# Substitutions in a minibinder against a DUF3168 protein

The target is a DUF3168 domain-containing protein from Pseudomonadota.

Target sequence: MTSAALELQKALLARLKADNSLEKLVSGRIYDRVPPKAEFPYVTLGSSNIYDWSTATERGSEHLFTLNIWNRASGRKSVFEIMNVIEQLLMPRQLALNGHRLINLDLQYSQARAEDNRDGYLGMLRYRAVTEEIPA

Starting binder: DEERTLANLAEVMPYAPRVLRELSDETLREIIRAIIELVRSGRIADDEKSIGRAFDRLVARARQ

The two are predicted to dock like this:
């Protein structure tokens, strides 16, 4: 995990954990690593792809990451509510990254579906972020 | 080579469909014209990464 990727992850988790509306919906269950037998609902930071997005003069990164929202199979409405809250939280594109500047943060797509093999309901938000390194 | 520049831009634009809905057609055309001129004048390289970075910066500026 690169320094830009770590700082983005830290800033993202901090932003999500600080919001009172999201706290009420998930009881603080926002995870980098899901504990065994985690209770529903919860939000997790899913897969990430990080690509070099540097120019000749500035180092930068493109981040494609997923936020997963899980509830039990009957929890479709709550998953949509959580997804909407997260989208609103991230819309201002304001994340504090140590040593990096956030240039863009855009929702690419969202989807939600039943996951019968887990007796659950899954919401997914796929984001693109562009960051630049702040020179020392 | 304008055709090459437009091809590189076309590879970048599908990454952000929500950006396309946020910007007016006029603003998007202005961004495209600016990128073409930056490449023509030699201020940025005519490759996908350089064009993508310019697009990202111009979109960020338009949102201010």
């Amino acid at each position: 995990m690169t320094s830009a990727a770590l700082e983005l992850q830290k800033a993202l988790l901090a932003r999500l954990k600080a919001d009172n509306s999201l706290e009420k919906l998930v009881s603080g269950r926002i995870y980098d690593r899901v504990p065994p037998k985690a209770e529903f609902p919860y939000v997790t930071l899913g897969s990430s792809n990080i690509y070099d997005w540097s120019t000749a003069t500035e180092r930068g990164s493109e981040h494609l990451f997923t936020l997963n929202i899980w509830n039990r199979a009957s929890g479709r409405k709550s998953v949509f509510e959580i997804m909407n809250v997260i989208e609103q939280l991230l819309m201002p594109r304001q994340l504090a990254l140590n040593g990096h500047r956030l240039i863009n943060l855009d929702l690419q797509y969202s989807q939600a579906r039943a996951e019968d093999n887990r007796d659950g309901y899954l919401g997914m938000l796929r984001y693109r972020a562009v960051t630049e390194e702040i020179p020392a | 080579d304008e055709e090459r520049t437009l091809a590189n831009l076309a590879e970048v634009m599908p990454y952000a469909p929500r950006v396309l809905r946020e910007l007016s057609d006029e603003t998007l055309r202005e961004i495209i014209r600016a990128i073409i001129e930056l490449v023509r004048s030699g201020r940025i390289a005519d490759d996908e990464k350089s064009i993508g970075r310019a697009f990202d910066r111009l979109v960020a500026r338009a949102r201010q």

All structures and binding effects here come from computational prediction, not laboratory measurement.

## Y15→R/R53→W/D56→A/R57→M

Problem: In which direction does affinity move with Y15→R/R53→W/D56→A/R57→M in the starting binder, our baseline?

Solution: Downward, by prediction. In the baseline, Y15 makes a backbone hydrogen bond to target Q108, R53 and R57 form salt bridges with target E58 and E132, and D56 pairs with target R128. The mutant cannot be placed reliably, perhaps because so many charge pairs disappear together.

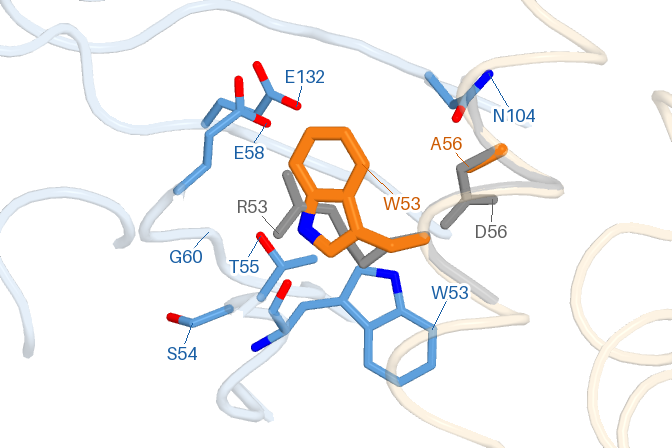
Binder R53→W/D56→A laid onto the baseline pose, with old side chains gray, new ones orange, and target residues including W53, E58 and E132 blue. Each close-up shows one of several predicted models, with close polar atoms joined by dashes; some don't hold up in repeat predictions, and the text doesn't count them.

## K49→V/R53→L

Problem: Does K49→V/R53→L raise, lower or preserve binding?

Solution: It lowers predicted binding. Binder K49 pairs with target D52, and both replaced residues rest against target W53. Valine and leucine cannot form salt bridges, but the mutant's position is uncertain and neither can be blamed alone.

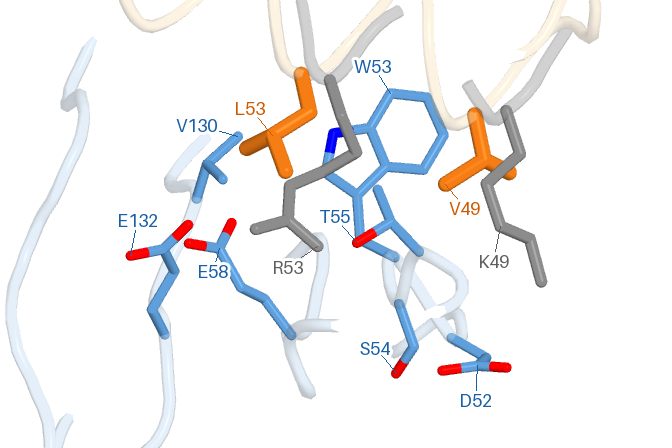
Binder K49→V/R53→L with target D52, W53, E58 and E132.

## Y15→G/R18→V/R53→K/A60→P

Problem: How would Y15→G/R18→V/R53→K/A60→P change engagement with the target?

Solution: It is expected to weaken engagement, and no dependable pose emerges. Valine cannot keep binder R18's salt bridge to target E87, while glycine and proline may destabilize the binder's first and fourth helices.

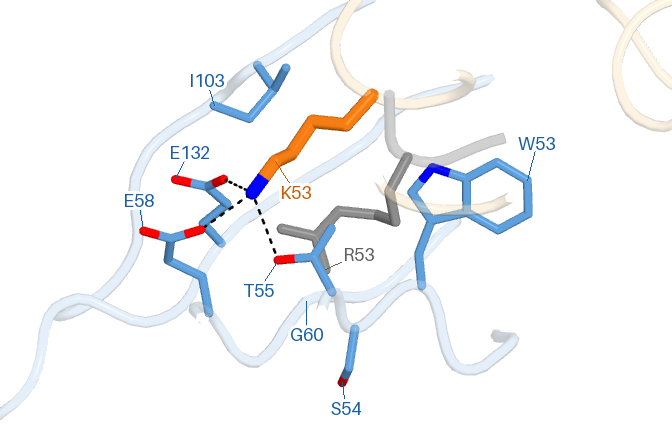
Binder R53→K with target W53, T55, E58 and E132.

## E22→L/R53→K/D56→E/R63→M

Problem: In your opinion, does E22→L/R53→K/D56→E/R63→M push affinity up or down?

Solution: Down, in the model. The substitutions at 53 and 56 conserve charge, but the others remove the charges pairing binder E22 with target R93 and binder R63 with target D106. Without a trustworthy pose, the cause stays open.

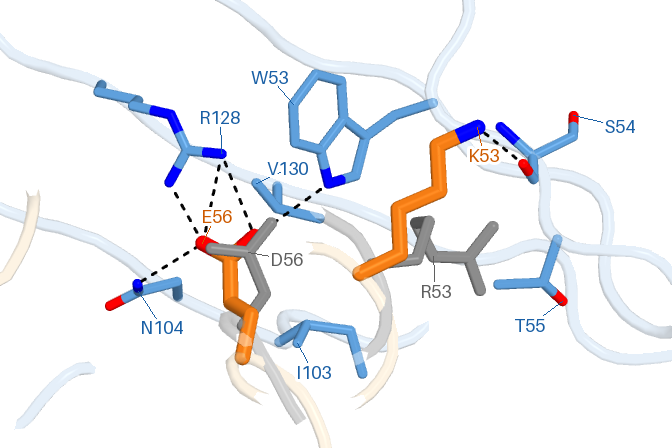
Binder R53→K/D56→E with target W53, N104 and R128.

## D1→S/A16→Q/E48→Y/R53→A

Problem: Would D1→S/A16→Q/E48→Y/R53→A strengthen the binder's grip?

Solution: Yes, predicted binding strengthens, and this mutant becomes the baseline. Where E48 had no steady contact, Y48 packs against target W53, plausibly a favorable meeting of aromatic rings. Binder A53 still touches that tryptophan but gives up the arginine's salt bridges and hydrogen bonds, so these are dispensable here. Binder Q16 only grazes target R128, and S1 has no stable partner. No substitution earns the credit alone.

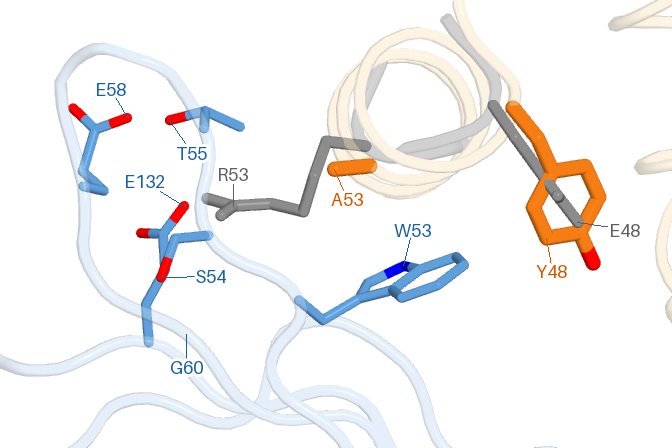
Binder E48→Y/R53→A with target W53, T55 and E58.

## Y15→R

Problem: Which way does affinity move with Y15→R alone?

Solution: Upward, by prediction, and R15 joins the baseline. The tyrosine only brushes target Q108, whereas arginine restores the backbone hydrogen bond there and adds a salt bridge to target E62. These gains apparently outweigh the nearby positive charge of target R128 and the loss of binder R63's bridge to target D106.

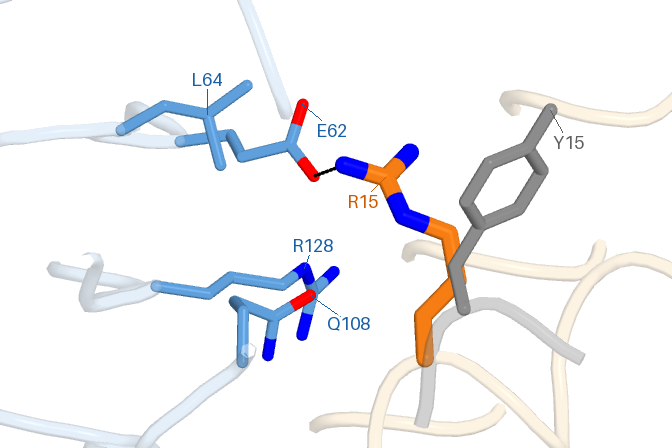
Binder Y15→R with target E62, L64, Q108 and R128.

## I51→V

Problem: Does I51→V raise, lower or preserve binding?

Solution: It lowers computed binding, so I51 stays. Neither side chain has a steady target contact, yet binder A53 and R57 lose their contacts with target W53, and R57 leaves target T55. The smaller residue may shift how the fourth helix sits.

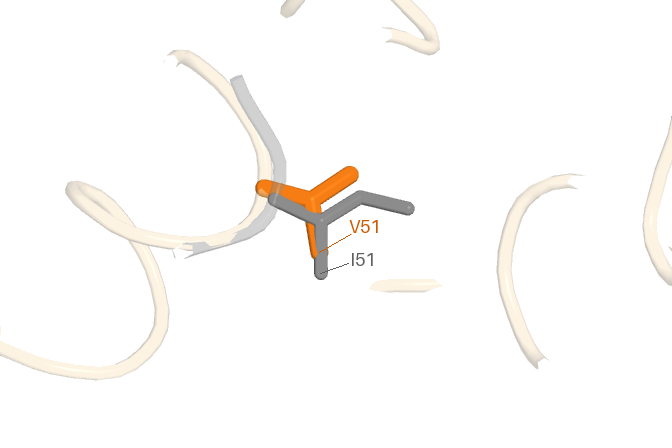
Binder I51→V, with no target residue close enough to draw.

## G52→I

Problem: How would G52→I change engagement?

Solution: It greatly weakens predicted engagement. Isoleucine packs against target W53, which glycine hardly reaches, but binder R15 loses its bonds to target E62 and Q108. Added bulk on the fourth helix may displace the binder, buying local contact at a cost elsewhere.

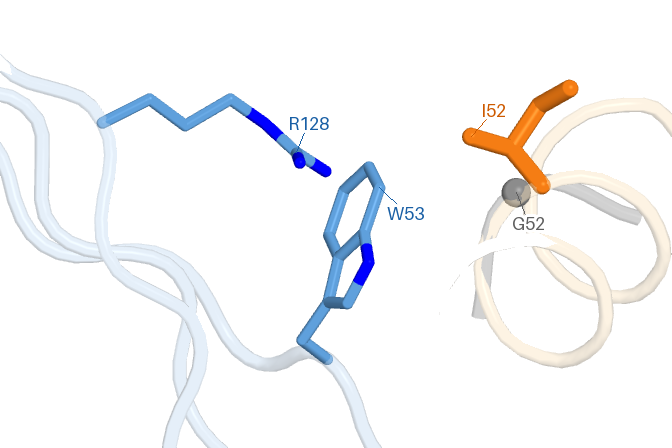
Binder G52→I with target W53 and R128.

## R18→K/K49→Y/R57→M/A60→S

Problem: Would you say R18→K/K49→Y/R57→M/A60→S pushes affinity up or down?

Solution: Far down, in the model, with no reliable placement. The charges pairing binder K49 with target D52 and binder R57 with target E132 are both gone. That may leave this acidic patch poorly matched, though the other substitutions could contribute.

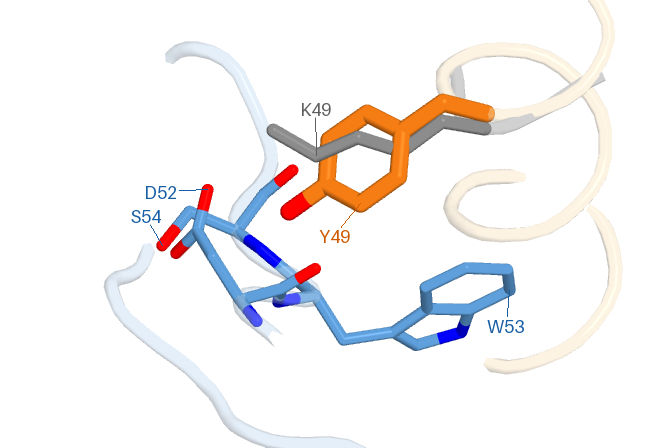
Binder K49→Y laid onto the baseline pose, with target D52, W53 and S54.

## A54→V/R57→L

Problem: Would A54→V/R57→L tighten the grip?

Solution: No, the predicted grip weakens. Binder position 54 skims target T55 either way. L57 packs against target I103, but gives up arginine's salt bridge to target E132 and contacts with target W53 and T55. The hydrophobic contact seems a poor exchange.

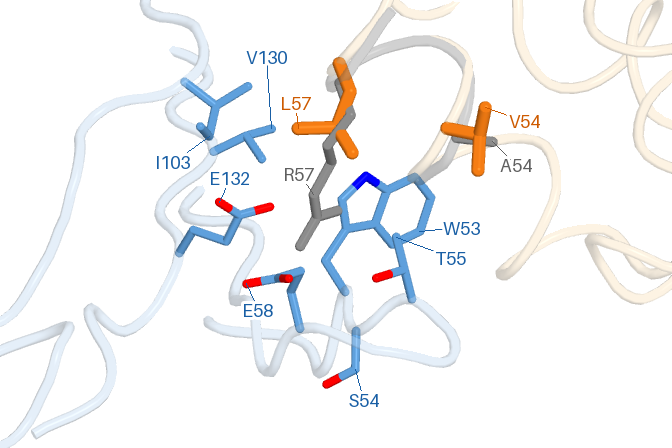
Binder A54→V/R57→L with target W53, T55, I103 and E132.

## P14→A/R21→A

Problem: In which direction does affinity move with P14→A/R21→A?

Solution: Upward, by prediction, and both alanines enter the baseline. Neither position steadily touches the target before or after, so direct contacts do not explain the gain. Alanine may stabilize the helices, especially in place of proline. Elsewhere, binder R63 regains its bridge to target D106, while R15 loses its hydrogen bond to target Q108.

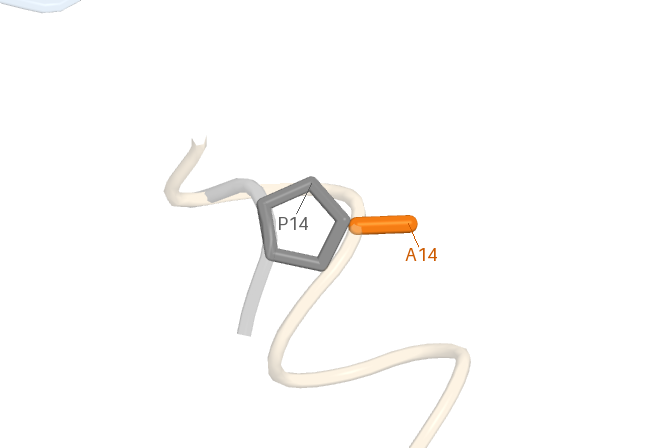
Binder P14→A, with no target residue near enough to show.

## R43→L/R63→H

Problem: Does R43→L/R63→H raise, lower or preserve binding?

Solution: It sharply lowers modelled binding. Binder loop position 43 remains marginal to the interface. R63, however, bridges to target D106, hydrogen-bonds to target N104 and lies against target R93. The shorter, mostly neutral histidine keeps none of this, making it the likelier cause.

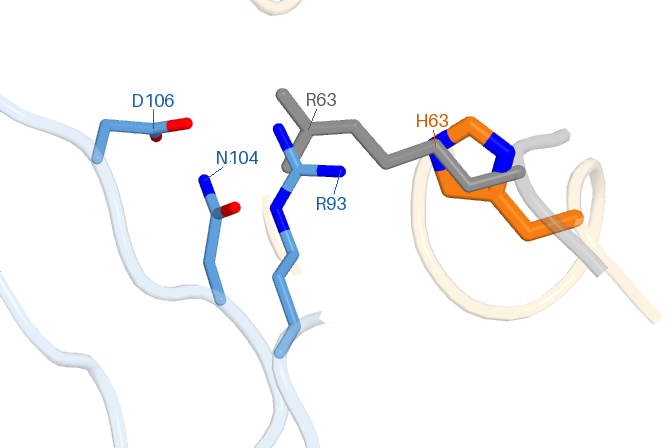
Binder R63→H with target R93, N104 and D106.

## G52→L/R57→N

Problem: How would G52→L/R57→N alter engagement?

Solution: Computed engagement becomes much weaker, and the pose is unresolved. Leucine adds bulk beside target W53, while asparagine cannot keep the salt bridge to target E132. Either could be responsible.

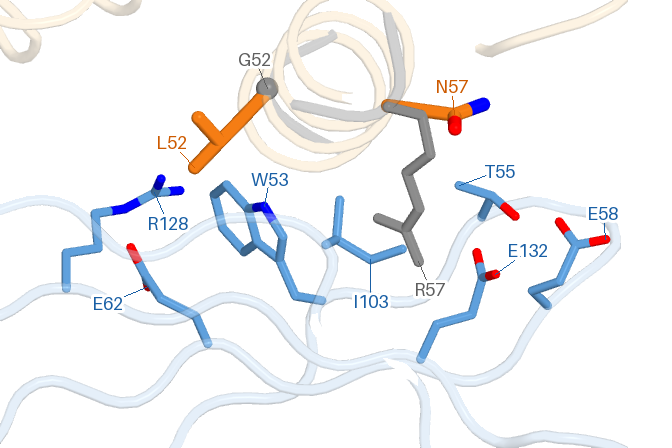
Binder G52→L/R57→N laid onto the baseline pose, with target W53, T55 and E132.

## L20→V/R57→K

Problem: Do you expect L20→V/R57→K to push affinity up or down?

Solution: Up, in the model, making this the baseline. K57 gives up arginine's contacts with target W53 and T55 but bridges to both target E58 and E132, a good charge match. Binder position 20 has no steady target contact, although neighboring V19 now packs against target D106, so both substitutions may contribute.

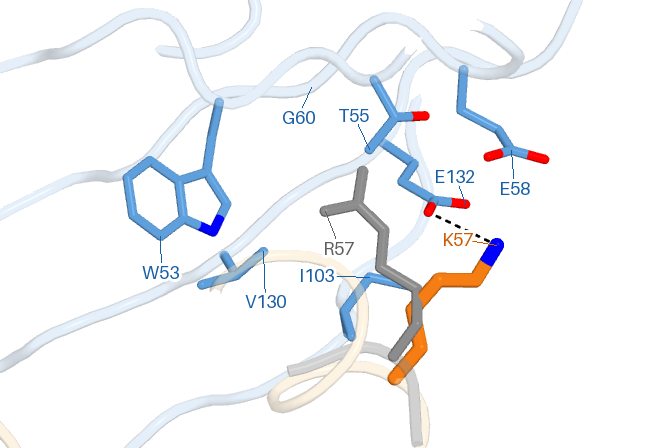
Binder R57→K with target W53, T55, E58 and E132.

## D56→N/R63→A

Problem: Would D56→N/R63→A strengthen the grip?

Solution: No, the predicted grip is far weaker, with no convincing pose. Asparagine resembles binder D56 in shape but lacks the charge that pairs with target R128. Alanine cannot replace R63's bonds to target N104 and D106. The two losses cannot be separated here.

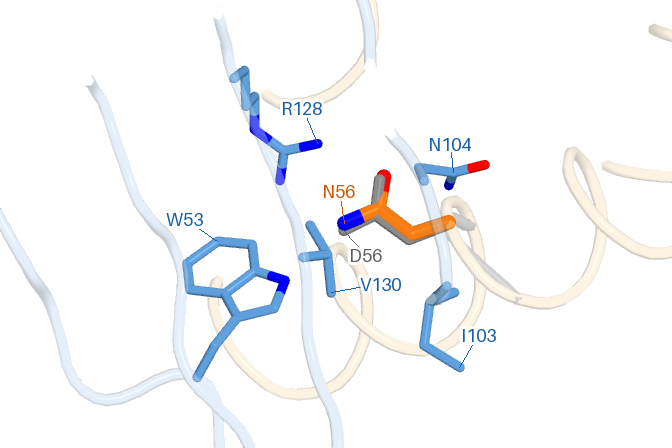
Binder D56→N laid onto the baseline pose, with target W53, N104 and R128.

## K57→T

Problem: Which way does affinity move with K57→T?

Solution: Steeply downward, by prediction, so K57 stays. The mutant cannot be positioned with confidence. Short, neutral threonine cannot form lysine's salt bridges to target E58 and E132, and this isolated substitution suggests that a long, positive side chain matters here.

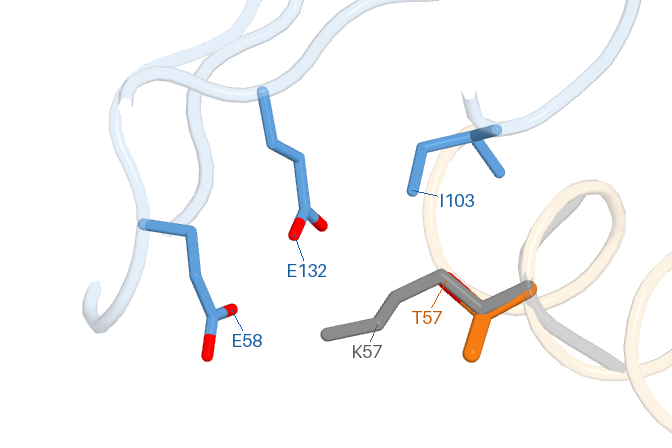
Binder K57→T laid onto the baseline pose, with target E58, I103 and E132.

## The resulting design

The best design carries D1→S/P14→A/Y15→R/A16→Q/L20→V/R21→A/E48→Y/R53→A/R57→K. It is predicted to bind far better than the start, with a confidently modelled interface.

Final binder: SEERTLANLAEVMARQPRVVAELSDETLREIIRAIIELVRSGRIADDYKSIGAAFDKLVARARQ

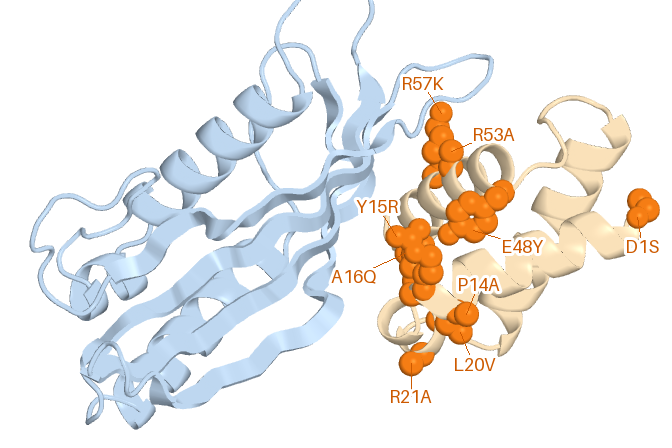
The final complex, with the target pale blue, the binder pale orange and side chains that differ from the start as orange spheres.

## What this target wants from a binder

The predictions favor matched charges along the binder's fourth helix: K49 for target D52, D56 for target R128, K57 for target E58 and E132, and R63 for target D106. On the first helix, they favor R15 opposite target E62. Single substitutions support positions 15 and 57, while evidence for the rest comes from combined changes.

The favored packing places binder K49 and an aromatic Y48 against target W53, a small A60 against target I103, and R18 and V19 along the target strand from D106 to Q108. Alanine suffices at binder position 53.

The predictions argue against bulky replacements for binder G52, shortening I51 to valine, and removing the charges at 49, 56, 63 and especially 57.